# Substitutions in a minibinder against PTS sugar transporter subunit IIA

The target was PTS sugar transporter subunit IIA from Lactobacillus.

Target sequence: MKIEEEYLRVKISKFSELKDCVINLTRKLEPSLSREEILADIKKRDEMGDGLVSTSILIIHVIDQKIKQDTIFYITLENKISYFSVSEKNDYQLAKVILLVINPKHNLTSANHLMNFIKNK

Starting binder sequence: QREKRDFTEEEQEEFFQAAREFLNRNKGRFRRFRERFRRGEASPEERRRFLREMAREFVEWVHKNSPYFQELLSDEDLRTLFKAAIILLFARQ

Modelled complex:
């Protein structure tokens, strides 16, 4: 199965709005997932360490067997938003978010836009 | 003076092939650490230190084995890409 990749630009001002954006994007892809299930999936993955990969880029994971179409969303934030990293015990200003919406039983595929998205700060 | 242009699809695939090779050469270390973490024998701090060490080794691997990318990506970019690639590759676990 080929993973879908989408670019988005969003205007939000705080992390709670990012969570709403993540839920809405995920539910458009997989309507059978509830808000509560999506938040639980994110929390379960975050217990392994948050997805902060640079001072301004966060990866959010929704990993669920109900997901039929694996998708990566490359999200540029029009305004930086504050994020507290539990792993780093520090505050960061996020500029970009990568949202992984994937079924754990699907085979790995290439992420053709990842390098350019990360490089273009 | 890091790279100023977008990577082609071919360049991106070449990078991910190099990352896969690094992971294959170290898969025993990754497997053993993941098993320890699942068993509750590794703290989140230990996981963070392990990933930092592996990212540092990955940068050294790239400098030695794929110097072309050394001129295109800063060490910080390489560590960021490695962490993102690990997350993507292990999300299927």
């Amino acid at each position: 199965m080929k993973i879908e990749e989408e670019y988005l630009r969003v205007k939000i001002s705080k992390f709670s709005e990012l969570k709403d954006c993540v839920i809405n994007l995920t539910r458009k892809l997989e309507p059978s997932l509830s808000r509560e299930e999506i938040l639980a999936d994110i929390k379960k993955r975050d217990e392994m360490g948050d997805g902060l990969v640079s001072t301004s880029i966060l990866i959010i994971h929704v990993i669920d067997q109900k997901i039929k179409q694996d998708t990566i969303f490359y999200i540029t934030l029009e305004n930086k938003i504050s994020y507290f990293s539990v792993s780093e015990k520090n505050d960061y200003q996020l500029a970009k978010v990568i949202l992984l919406v994937i079924n754990p039983k699907h085979n790995l595929t290439s992420a053709n836009h990842l390098m350019n998205f990360i490089k273009n700060k | 003076q890091r790279e100023k242009r977008d990577f082609t699809e071919e360049e991106q695939e070449e990078f991910f092939q190099a990352a896969r090779e690094f992971l294959n050469r170290n898969k025993g270390r990754f497997r053993r650490f993941r098993e320890r973490f699942r068993r509750g024998e590794a703290s989140p701090e230990e996981r963070r230190r392990f990933l930092r060490e592996m990212a540092r080794e990955f940068v050294e691997w790239v400098h030695k084995n794929s110097p072309y990318f050394q001129e295109l990506l800063s060490d910080e970019d390489l560590r960021t890409l490695f962490k993102a690639a690990i997350i993507l590759l292990f999300a299927r676990q």

All structures and binding outcomes here were predicted computationally, and none was measured in an experiment.

## The binder's fourth helix and the loop after it

The first design carried D77Q, and predicted binding was essentially unchanged. In the binder's fourth helix, D77 had formed a salt bridge with target K121, whereas glutamine hydrogen-bonded to the backbone of target K119. One polar contact may have made up for the other. The starting sequence remained the running best.

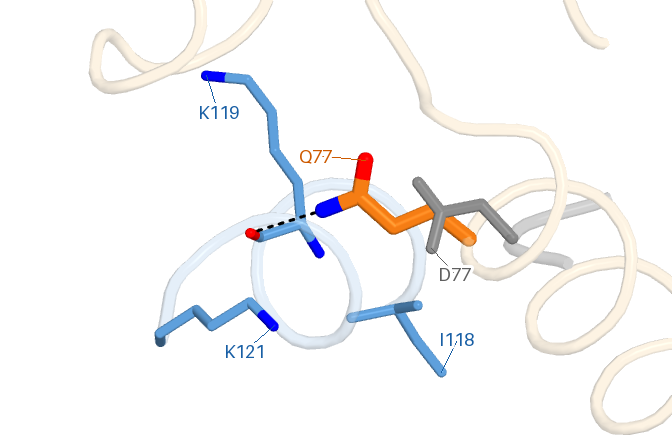
D77Q is shown with target I118, K119 and K121, with the old side chain gray, the new one orange and target residues blue. In every panel, a dashed line is a polar contact in that particular model; the discussion ignores those that don't recur across predictions.

L89Q also ranked about level and was not kept. This fourth-helix leucine had only grazed target L108, and glutamine found no lasting partner, so there was probably little to lose.

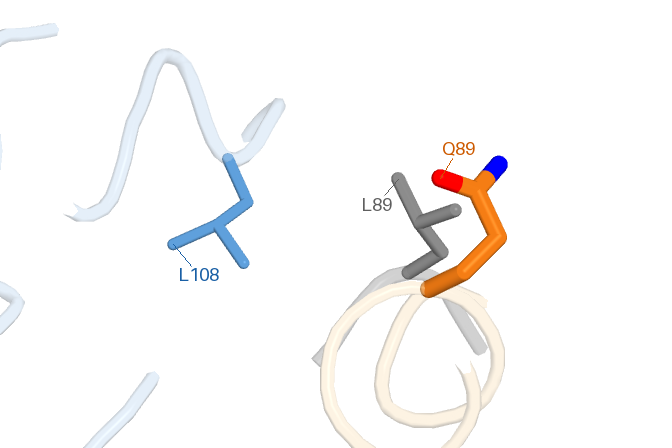
L89Q is shown beside target L108.

L81I was predicted to strengthen binding and became the running best. Leucine had reached from the fourth helix to L114, M115 and I118, the hydrophobic face of a target helix. Isoleucine kept M115 and I118 but left L114, while binder R92 gained contact with target H106. Branching closer to the backbone may have fitted this surface better.

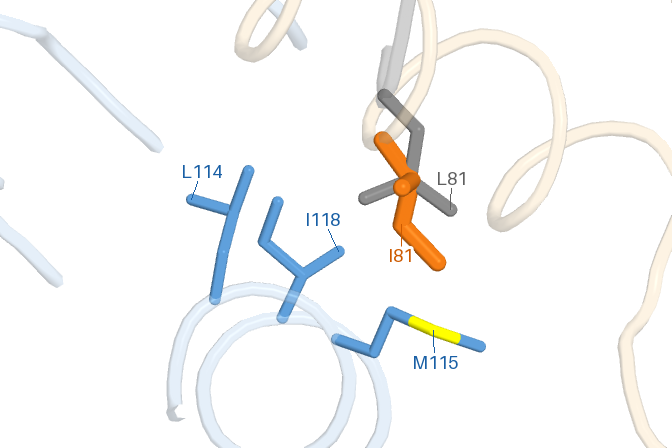
L81I is shown with target L114, M115 and I118.

A84V, a helical turn further along, left predicted affinity about the same. Alanine had rested against target L114, and valine also reached target V53, I59 and I98. There seemed to be room for it, but broader hydrophobic contact brought no clear benefit, and alanine stayed.

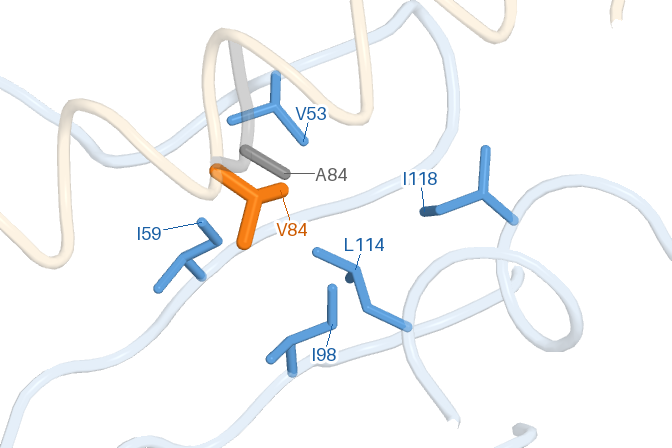
A84V is shown among target V53, I59, I98, L114 and I118.

With A91K, predicted affinity increased, and the substitution joined L81I in the running best. In the loop after the fourth helix, alanine had brushed target H61, I63 and I102, and lysine lay just as lightly against target R45, I63 and I102. These faint contacts did not explain the gain.

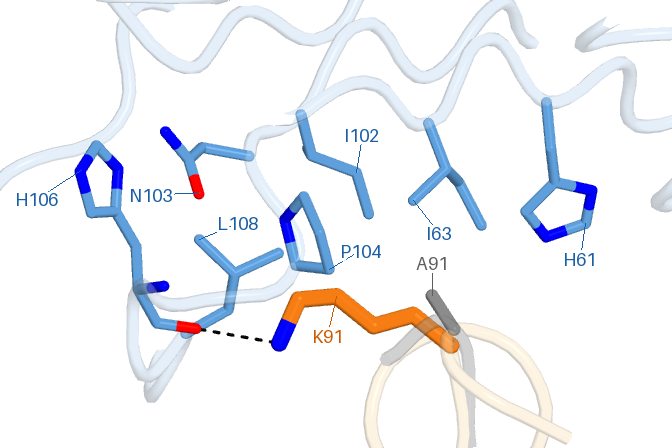
A91K is shown near target residues including H61, I63 and I102.

## The binder's N-terminal loop and second helix

D6E made no appreciable difference to predicted binding and was dropped. Both acidic side chains leaned from the binder's N-terminal loop against target N116, so the extra length appeared to add nothing.

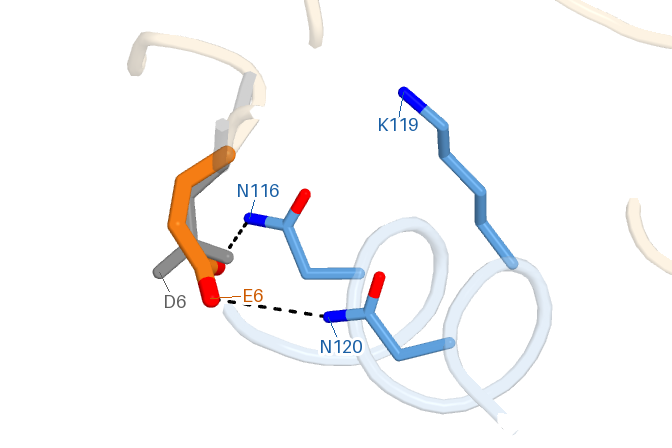
D6E is shown with target N116, K119 and N120.

The design with R48H ranked better and became the running best. In the binder's second helix, arginine had lain against target loop residues S87 and E88, forming a salt bridge with E88. Histidine stayed against both, exchanged the salt bridge for a hydrogen bond, and also hydrogen-bonded to the side chain and backbone of target D50. Its compact ring, able to donate and accept hydrogen bonds, may have suited these acidic loops better than a long, flexible side chain.

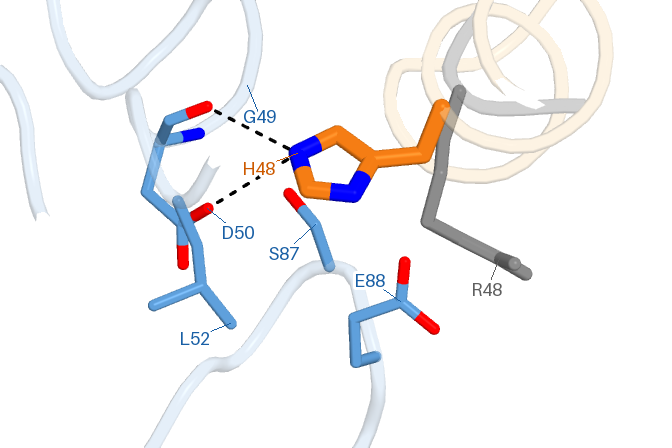
R48H is shown with target G49, D50, L52, S87 and E88.

Predicted binding was unchanged by the neighboring substitution R47K, which was not retained. Lysine added a hydrogen bond to the backbone of target M48 but, like arginine, held a positive charge near target R45. Any repulsion there presumably persisted.

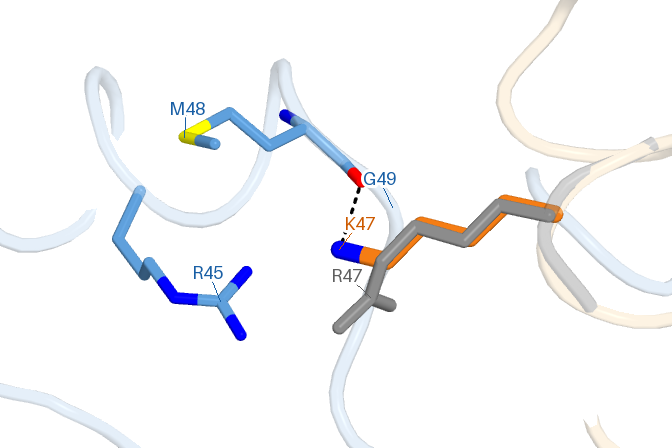
R47K is shown with target R45, M48 and G49.

## The hydrophobic patch and its rim

Together, F7L and L88I improved predicted binding, and both entered the running best. In the N-terminal loop, leucine preserved phenylalanine's contacts with target M115 and K119 and the backbone hydrogen bond to target N116, but no longer nestled against N116. In the fourth helix, isoleucine kept target I59, L100 and L114 and gave up I98.

Elsewhere, binder Q12 lost a hydrogen bond to the backbone of target N112, and binder F16 parted from target L114. These losses did not account for the improvement. A better hydrophobic fit was possible, but neither substitution could be credited alone.

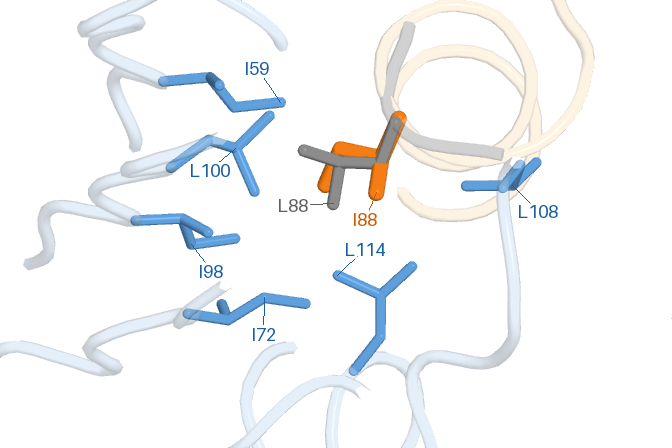
L88I is shown among target I59, I72, I98, L100, L108 and L114.

The next design paired D6P with F16L and ranked about the same, so neither was kept. Proline lost aspartate's hydrogen bond to target N120 and only skimmed N116. In the binder's first helix, leucine met target M115 as phenylalanine had. Neither the hydrogen bond nor the aromatic ring seemed essential.

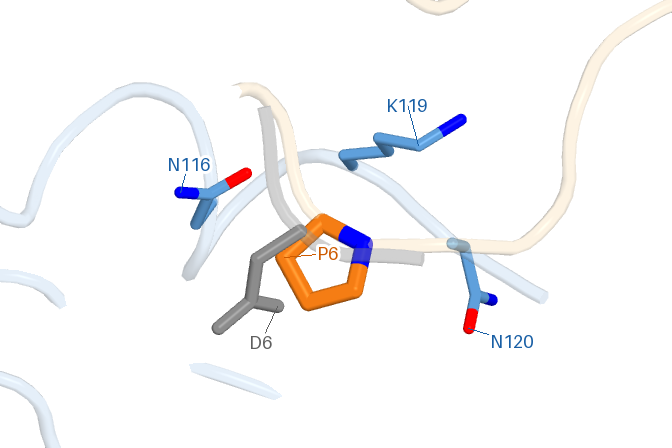
D6P is shown with target N116, K119 and N120.

L72V, in the binder's third helix, left predicted affinity where it was and was set aside. Both side chains made only glancing contact with target K119, probably too little for their size to matter.

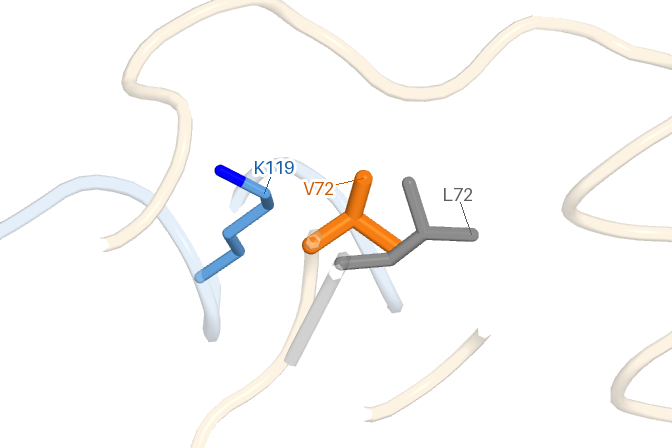
L72V is shown beside target K119.

## The binder's first helix

R20G was predicted neither to strengthen nor to weaken binding, and arginine stayed. Neither residue engaged the target steadily from this first-helix position. Glycine tends to destabilize helices, but no such cost showed in the ranking.

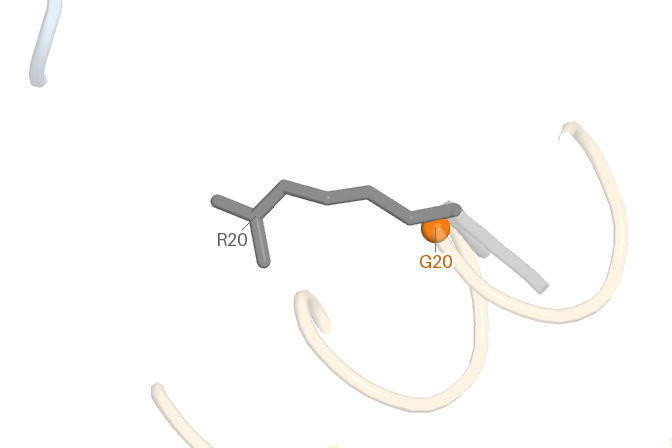
R20G is shown with no target residue near enough to be drawn.

Combining D6E with F37N gave similar predicted affinity and did not displace the running best. Glutamate stayed against target N116 without the hydrogen bond to N120. In the first helix, asparagine lost phenylalanine's contact with target M48. Binder P44 also left that methionine, while binder R47 picked it up, perhaps in compensation.

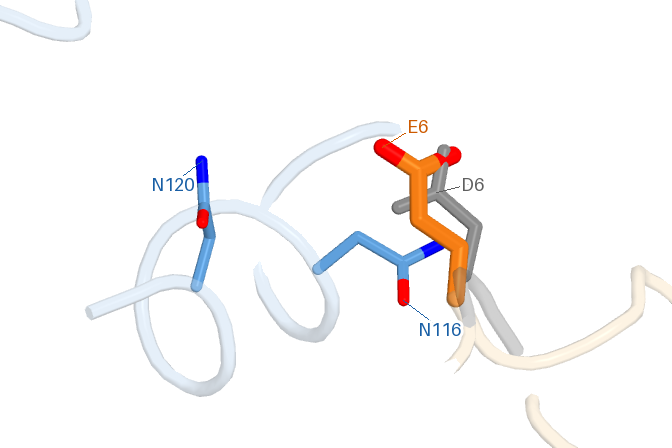
D6E is shown with target N116 and N120.

A design with F15W and F37L likewise ranked level and was not carried forward. At position 15 in the first helix, tryptophan lay against target M115 as phenylalanine had, with no new partner for its larger ring. Leucine at 37 lost target M48, again suggesting that this contact was dispensable.

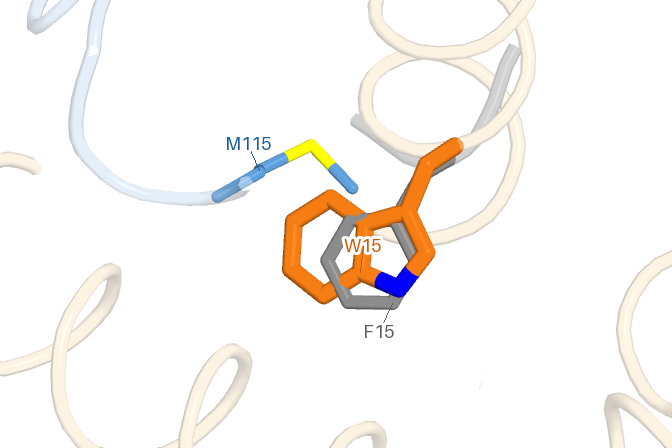
F15W is shown beside target M115.

## Around target I118 and K119

T80F sharply reduced predicted binding and was discarded. Threonine in the fourth helix had touched V53 and S54 on a target loop and I118 on a target helix. Phenylalanine kept the loop contacts but lost I118. The ring was probably too bulky for the space between them, although the loss of threonine's hydroxyl or branched shape may also have mattered.

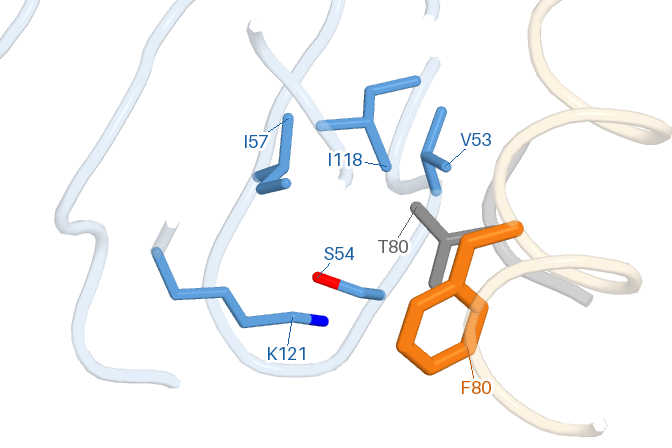
T80F is shown among target V53, S54, I57, I118 and K121.

With D6L and L72D, predicted binding was about unchanged, and the running best stood. Leucine kept contact with target N116 but lacked the hydrogen bond to N120. Aspartate at 72, like the leucine before it, only grazed target K119, forming no salt bridge despite their opposite charges.

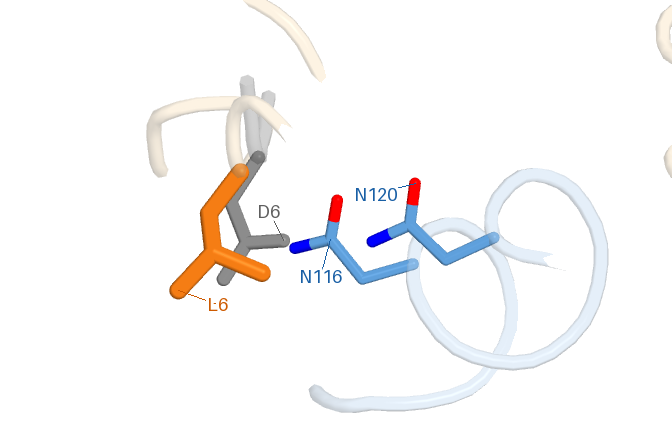
D6L is shown with target N116 and N120.

## The interface as a whole

The best design overall carried F7L, R48H, L81I, L88I and A91K. It ranked far better than the start, and its interface was predicted with confidence.

Final binder sequence: QREKRDLTEEEQEEFFQAAREFLNRNKGRFRRFRERFRRGEASPEERHRFLREMAREFVEWVHKNSPYFQELLSDEDLRTIFKAAIIILFKRQ

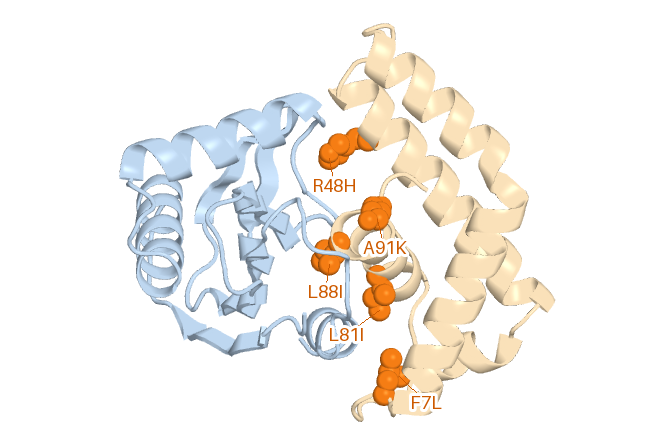
The final complex is shown with the target pale blue, the binder pale orange and the substituted side chains as orange spheres.

The predictions favored medium-sized aliphatic side chains on the target's hydrophobic surface. Binder I81 covered target M115 and I118, binder I88 met target I59, L100 and L114, and binder L7 lay against target M115 and K119, though L7 and I88 were only assessed together. At the acidic loops bearing target D50 and E88, a hydrogen-bonding histidine was preferred to arginine at binder position 48. Lysine was favored over alanine at binder position 91, for no evident structural reason.

Binder position 84 accepted alanine or valine, and positions 6, 15, 16, 20, 37, 47, 72, 77 and 89 tolerated the substitutions tried without clear gain. Added contacts alone were a poor guide to predicted affinity. The clearest thing to avoid was a bulky aromatic ring at binder position 80, where the predictions strongly favored the small threonine between target V53, S54 and I118.